# Binding a CBS domain-containing protein

The target is a CBS domain-containing protein: MKHRKVGTAMTIDVVRAVATTPFKDIVTWLDEHGISGMPVVDDDEKVIGVVSVSDLMSSRAGRDGAGGRETGPGAGPEAGTGGLRLPRLGHTARRAAGEDGRAPTAGELMTSPAVTVRAVTSIAHAARTMARHQVERLPVVDEEDRLVGIVTRRDLLQIFLRPDADIRREIIDEVLVDALWLPPHAIGVTVVGGVVVLEGCLERRSEVPIAEHMAGQVDGVVSVVSHLTHRYDDSKIRPVEPALHGLADGWLRRF

The starting minibinder is: PSARERELQRKLNFTVNYYREMAEDPEEGLTEGNLAVLEFNFNQIAAHFGLTFDEAVEKFERKAQ

Structure prediction before any mutation:
Amino acid sequence: MKHRKVGTAMTIDVVRAVATTPFKDIVTWLDEHGISGMPVVDDDEKVIGVVSVSDLMSSRAGRDGAGGRETGPGAGPEAGTGGLRLPRLGHTARRAAGEDGRAPTAGELMTSPAVTVRAVTSIAHAARTMARHQVERLPVVDEEDRLVGIVTRRDLLQIFLRPDADIRREIIDEVLVDALWLPPHAIGVTVVGGVVVLEGCLERRSEVPIAEHMAGQVDGVVSVVSHLTHRYDDSKIRPVEPALHGLADGWLRRF
Amino acid sequence: PSARERELQRKLNFTVNYYREMAEDPEEGLTEGNLAVLEFNFNQIAAHFGLTFDEAVEKFERKAQ
């Protein structure tokens, strides 16, 4: 199956900070470029962290609490946008923000280490990585961790905007017909909100994990619920040997 | 080409493309699930066409000329 790659959706001209970048510059650049976060790099352009609006808000909330002036906790923050209710989490932000009153730097504010991806990674994998690590953006890096781009949740949303009918059609065409050599109606395929339900009876037990695995790989699929059964248990014929190393080598040389 | 030869070519194209996508992703390319898909497709070629992998690739290369 063909998956859309991070490299096709990422922003290449990336606004970036260094560890010494002051708070005011960070805020200015976020505002001027209309972005909610940026990577922090070292002298070799290696990604060492990410600084975000959430990092800045945590520092500000801790500073506001330490400043001692209370004018109604929600009175001013972002004019009610999102109902920002930062608790007094400031144990990290207060300590990192410099309780001596100076403005913090990107190195003090950033989330580190950065969670990153490669340009050849699928958008679906990048979306799962964002969810797993609870991040809104991923710096895209090369083999030496140098910054080559950035991808945000918004950049990835396009795979989740796929109509359920298009997801269903791809499962039927790519998984049932192309991969398994099954008729389009060999099993029931239902897609609602990106959740795939597979129902029916396949000829062989070995077909079941193939259908389940490949259905989950289709762009826009959130999860797969399988009620598949099989007629014939072919697990006793022969264990699949790991001949793929030799096979992969022969294939690459031919193609 | 015959209908049978077109089926073989489609199966090889699918399998080659699936492998290339595996090889391009160093983090998730070689999962147990992805390897199972490849091995299933090779077993299908062997069962339906009576060909080894190398024989099927050779036949595909001749048709591509």

All structures here are predicted, and every change in binding is computed rather than measured.

## The central loop and the Trp181 edge

The first candidate is D25E+Q44K. Binder Asp25 grazes target Thr121 and Ser122, while Gln44 hydrogen-bonds to the target's Leu180 backbone and rests against Trp181. With these changes, the complex is predicted to form far less readily. No reliable pose emerges, so contacts cannot explain the loss.

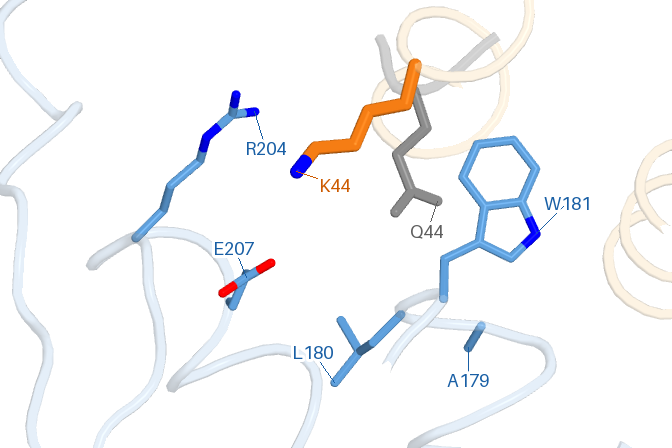
Q44K, overlaid on the earlier pose near target Leu180 and Trp181, with the old side chain gray, the new one orange and target residues blue. Here and below, any dashes link polar atoms that lie close in one sampled model; the text follows the consensus of the predictions, so the two can differ.

In E28L+N41H, binder Glu28 starts out hydrogen-bonded to target His125 and salt-bridged to Arg128; Asn41 only brushes target Ala179. The prediction is a far poorer binder, without a dependable pose. Leucine cannot make glutamate's polar bonds, a plausible cause, though His41 may also contribute.

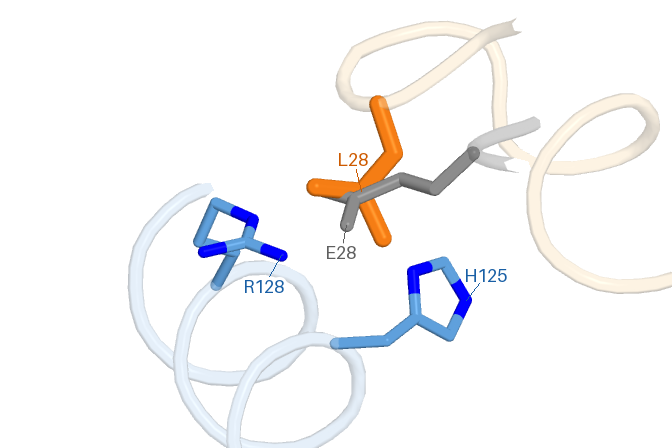
E28L beside target His125 and Arg128.

K11R+A23E replaces binder Lys11, which bonds to the backbone of target Asp178 and Ala179 and leans on Trp181, and Ala23, which has no lasting contact. This variant is expected to associate more readily and becomes the running best. Arg11 keeps Trp181 and bonds to the backbone of target Val177 and Asp178, while Glu23 stays free. Binder Asn41 gains hydrogen bonds to target Ala179 and Trp181, and Gln44 to Arg204, although the first helix loses some packing. Arginine's broad guanidinium may suit backbone carbonyls beside an aromatic ring, but its effect is not isolated.

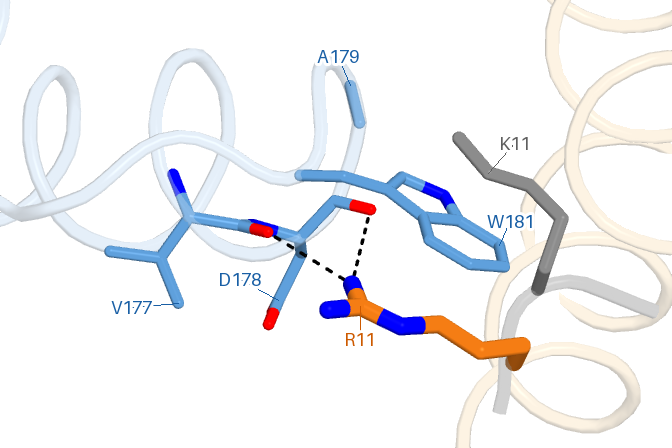
K11R with target Val177, Asp178, Ala179 and Trp181.

## The helical face and the target's N-terminus

Y19M+N41V alters binder Tyr19, which lies against target Trp251 and Phe255, and Asn41, bonded to target Ala179 and Trp181. The modelled complex forms far less readily, and its geometry is uncertain. An aromatic ring and a hydrogen-bonding amide disappear together, and either could matter.

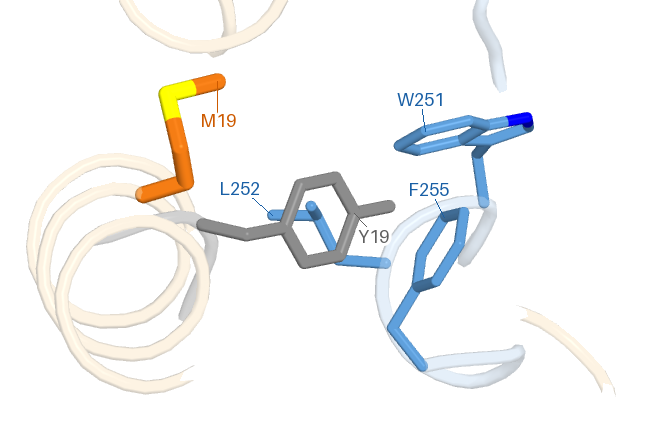
Y19M near target Trp251, Leu252 and Phe255.

Next comes E21R+Q44K. Binder Glu21 bonds to the backbone of target Met1 and Lys2; Gln44 touches target Trp181 and bonds to Arg204. Predicted binding is on par with the running best. Arg21 lies against target Met1 and His3, and Lys44 keeps only Trp181, so the lost hydrogen bonds appear dispensable. Q44K is tolerated here despite its presence in the first candidate.

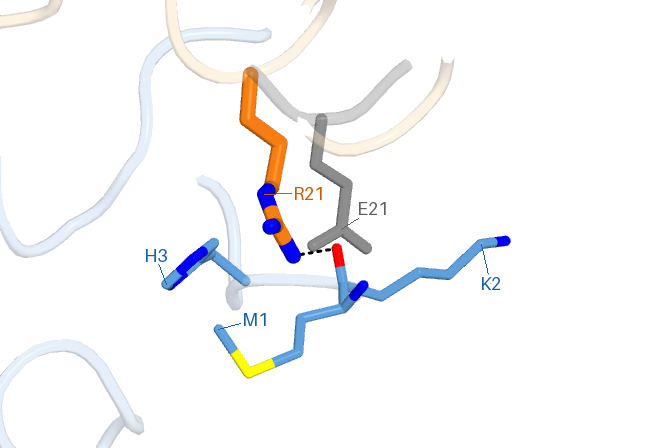
E21R beside target Met1, Lys2 and His3.

E21D+F40L shortens that same glutamate and replaces binder Phe40, which nestles among target Leu180, Arg204, Glu207 and Ile210. The variant is computed to associate far less readily. Asp21 scarcely reaches the target, Leu40 retains only Ile210, and binder Asn41 and Gln44 lose their bonds to target Trp181 and Arg204. Since position 21 accepts even a charge reversal, the likelier cause is that leucine underfills the ring's site.

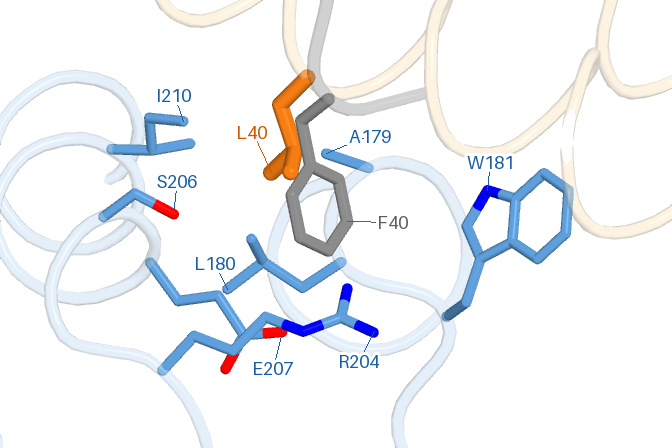
F40L among target Leu180, Arg204, Glu207 and Ile210.

## Around Trp251, Phe255 and Gln217

In L35M+A64L, the outgoing binder residues touch target Leu244 and Phe255, respectively. With both changes, the complex is predicted to form more readily, making this the running best. The pose shifts: Met35 meets target Trp251 and Phe255, Leu64 has no stable contact, and binder Phe40 adds target Ser206, while Asn41 loses its hydrogen bonds. Flexible, polarizable methionine plausibly suits the aromatic rings, although Leu64 could influence the pose indirectly.

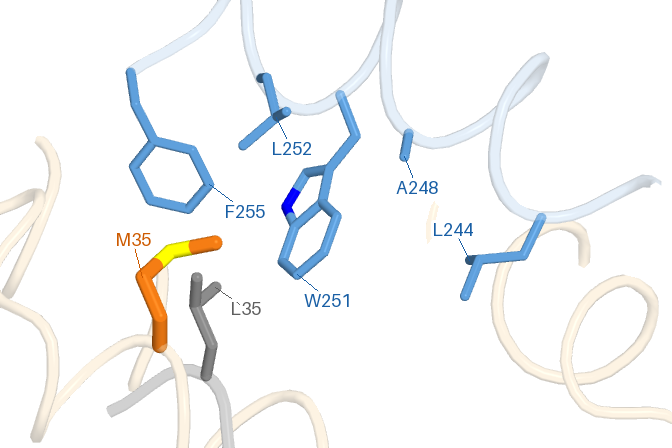
L35M with target Leu244, Trp251 and Phe255.

L30N+N34D changes binder Leu30, which rests on target Phe255, and Asn34, which hydrogen-bonds to target His213 and Gln217. The model suggests a binder comparable to the running best. Asn30 turns to His213, and Asp34 preserves the bonding pattern, probably because it has nearly asparagine's shape and also accepts hydrogen bonds.

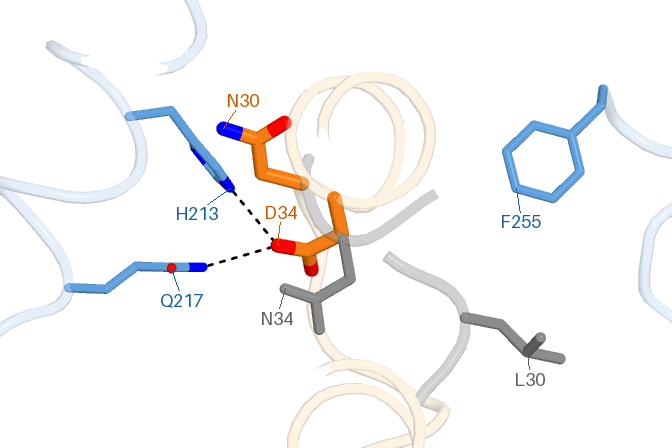
N34D and L30N near target His213, Gln217 and Phe255.

With E21S+M22R, the binder residues replaced are those touching target Met1 and Phe255, respectively. The variant is expected to associate about as readily as the running best. In a shifted pose, Ser21 disengages, Arg22 bonds to target Gln217, and binder Met35 leaves Phe255. The new polar contact may offset the lost packing.

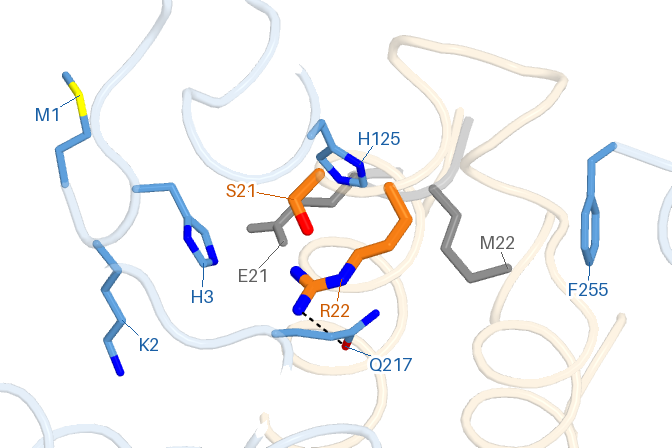
E21S and M22R with target Met1, Gln217 and Phe255.

L30N+Q65R again removes binder Leu30 from target Phe255 and replaces the terminal Gln65, which has no regular partner. The complex is predicted to form just about as readily. Asn30 now touches target Trp251, Arg65 remains free, and binder Phe53 reaches Phe255. Position 30 seems not to require a hydrophobic side chain.

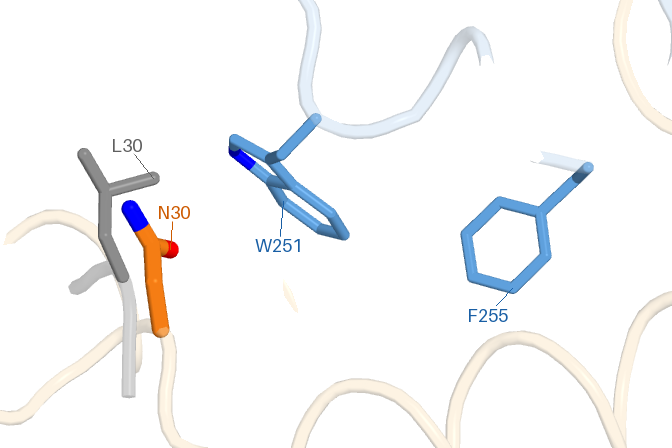
L30N beside target Trp251 and Phe255.

## The His125 helix and the Ala243 flank

E21S+E28D changes binder Glu21, against target Met1, and Glu28, which contacts target His125 and pairs with Arg128. Computed binding matches the running best. Ser21 merely skims target His3, while Asp28 forms salt bridges with Arg128 and Arg132. Charge probably matters more than length at this basic patch.

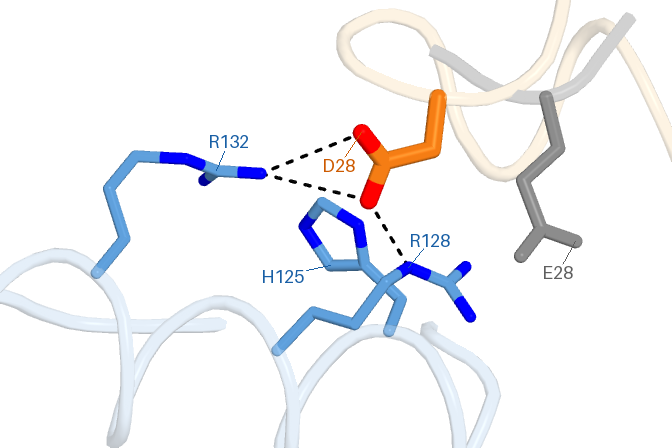
E28D with target His125, Arg128 and Arg132.

In D25T+F53H, binder Asp25 begins hydrogen-bonded to target His125, and Phe53 just grazes target Glu241. The modelled variant associates about as readily as the running best. Thr25 disengages, His53 touches target Ala243, and binder Glu27 loses its salt bridge to Arg132. Binder Asn41 regains its bonds to target Ala179 and Trp181, perhaps compensating.

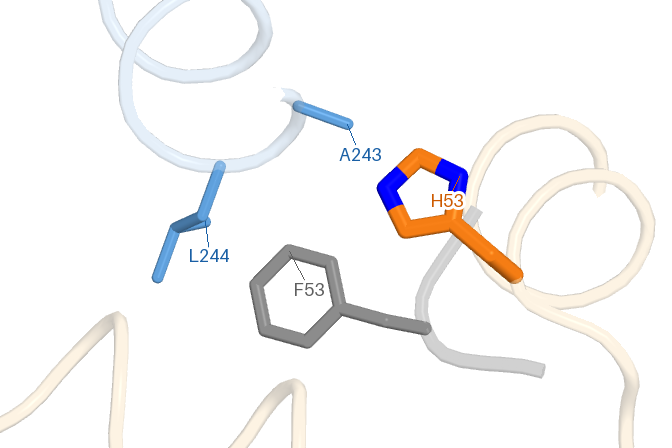
F53H near target Ala243 and Leu244, with the old binder overlaid on the new pose.

## The polar contacts of the second helix

N34D+Q44K revisits binder Asn34, bonded to target His213 and Gln217, and Gln44, bonded to target Arg204. Complex formation is predicted to be essentially unchanged. Asp34 again keeps its partners, and Lys44 trades Arg204 for packing against target Trp181. Both positions appear to accommodate these charged substitutes.

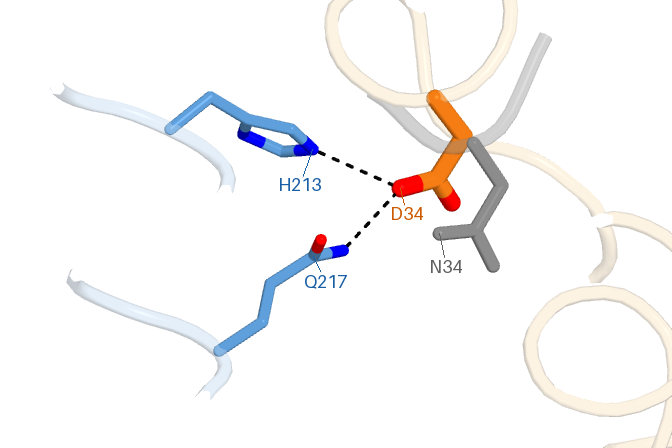
N34D beside target His213 and Gln217.

## The first helix and its neighboring loop

F14Y+Y19H alters binder Phe14, seated on target Asp178, Ala179 and Met214, and Tyr19, which contacts target Trp251 and Phe255 and bonds to Arg254. The prediction is a poorer binder than the running best. Tyr14 loses Met214; His19 touches and hydrogen-bonds to Trp251 but loses its other partners. Binder Met35 also leaves Phe255. Both new rings are more polar and may fit these largely nonpolar surfaces less well, but their effects cannot be separated.

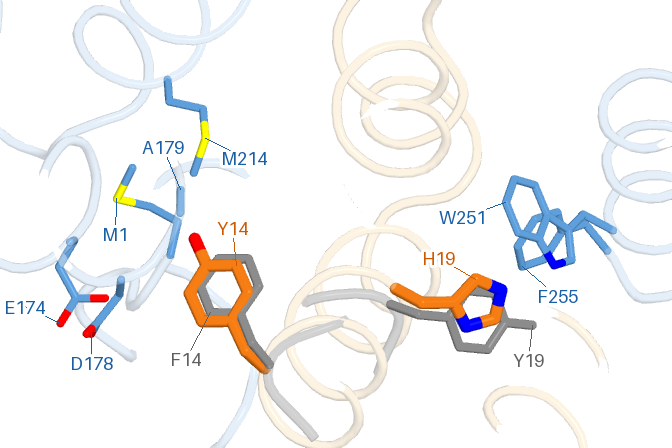
F14Y and Y19H with target Ala179, Met214, Trp251 and Phe255.

N17D+M22R replaces binder Asn17, which has no persistent contact, and Met22, against target Phe255. The variant is expected to associate as readily as the running best. Asp17 stays unengaged, Arg22 bonds to target His3 and Gln217, and binder Glu21 exchanges target Met1 for a salt bridge with Lys5. Again, polar bonds seem able to replace methionine's packing here.

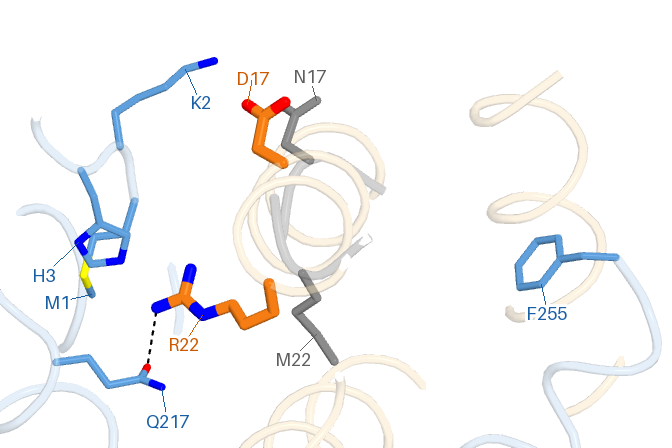
M22R and N17D near target His3, Gln217 and Phe255.

D25E+E28D swaps the lengths of two binder acids, Asp25 on target His125 and Glu28 on His125 and Arg128. The computed complex forms about as readily as before. Glu25 keeps His125 and reaches target Thr121 and the Ser122 backbone, while Asp28 bonds to His125 and pairs with Arg132. The patch apparently accepts either arrangement, and D25E is tolerated in this setting.

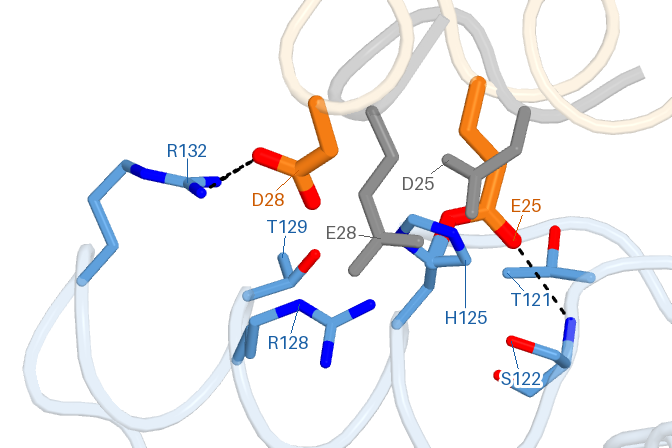
D25E and E28D with target Thr121, Ser122, His125, Arg128 and Arg132.

## The rim near Val240 and Ala243

In N43K+D54E, binder Asn43 starts without a steady partner, while Asp54 bonds to the backbone of target Ala243. Predicted binding is level with the running best. Lys43 reaches target Val240, Glu54 lets go, and binder Met35 loses target Phe255. These exchanges appear to be minor or to cancel out.

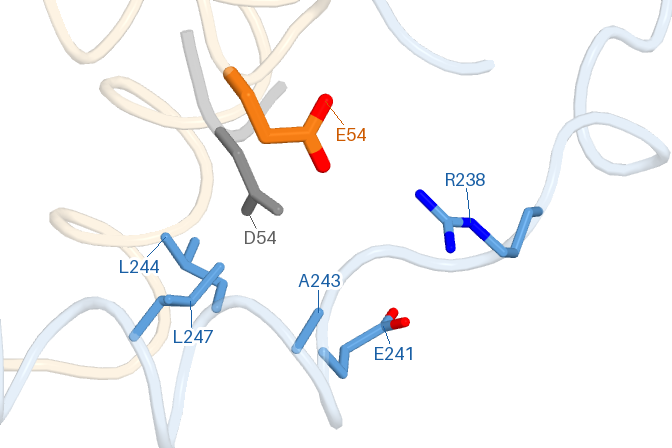
D54E near target Glu241, Ala243 and Leu244.

## What the target favors

The best design carries K11R+A23E+L35M+A64L. It is predicted to bind far better than the start, with a confidently modelled interface.

Its sequence is: PSARERELQRRLNFTVNYYREMEEDPEEGLTEGNMAVLEFNFNQIAAHFGLTFDEAVEKFERKLQ

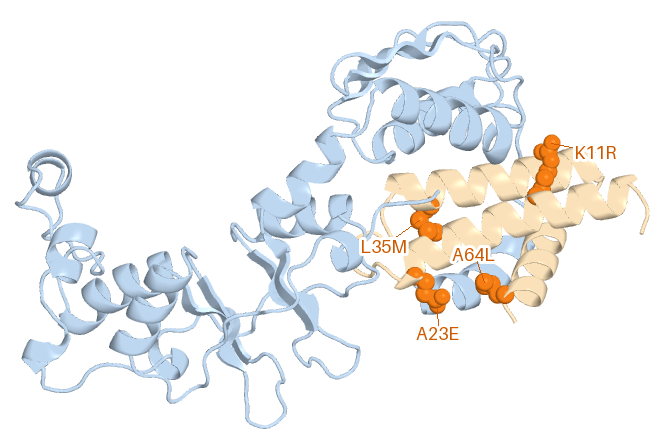
The final complex, with the target pale blue, the binder pale orange and side chains that differ from the start as orange spheres.

The predictions favor a binder that covers the target's hydrophobic patches with large side chains. Binder Phe40 fills the site by target Leu180 and Ile210, and Phe14 lies on Ala179 and Met214. Binder Tyr19 and Met35 meet target Trp251 and Phe255, supported by the untested Leu38, Phe42 and Phe60. Arginine at binder position 11 appears well suited to target Trp181.

Around this core, the models favor an acid at binder position 28 facing target Arg128 and Arg132, and asparagine or aspartate at 34 for target His213 and Gln217. Binder positions 21, 22, 25, 30 and 44 are more permissive, and extra polar contacts there bring no clear predicted gain.

The predictions argue against shrinking binder Phe40, replacing Tyr19, adding polarity at 14 or removing the charge at 28. Both candidates that replace Asn41 also fare badly. Because every change came with a partner, these cautions remain inferences about individual positions.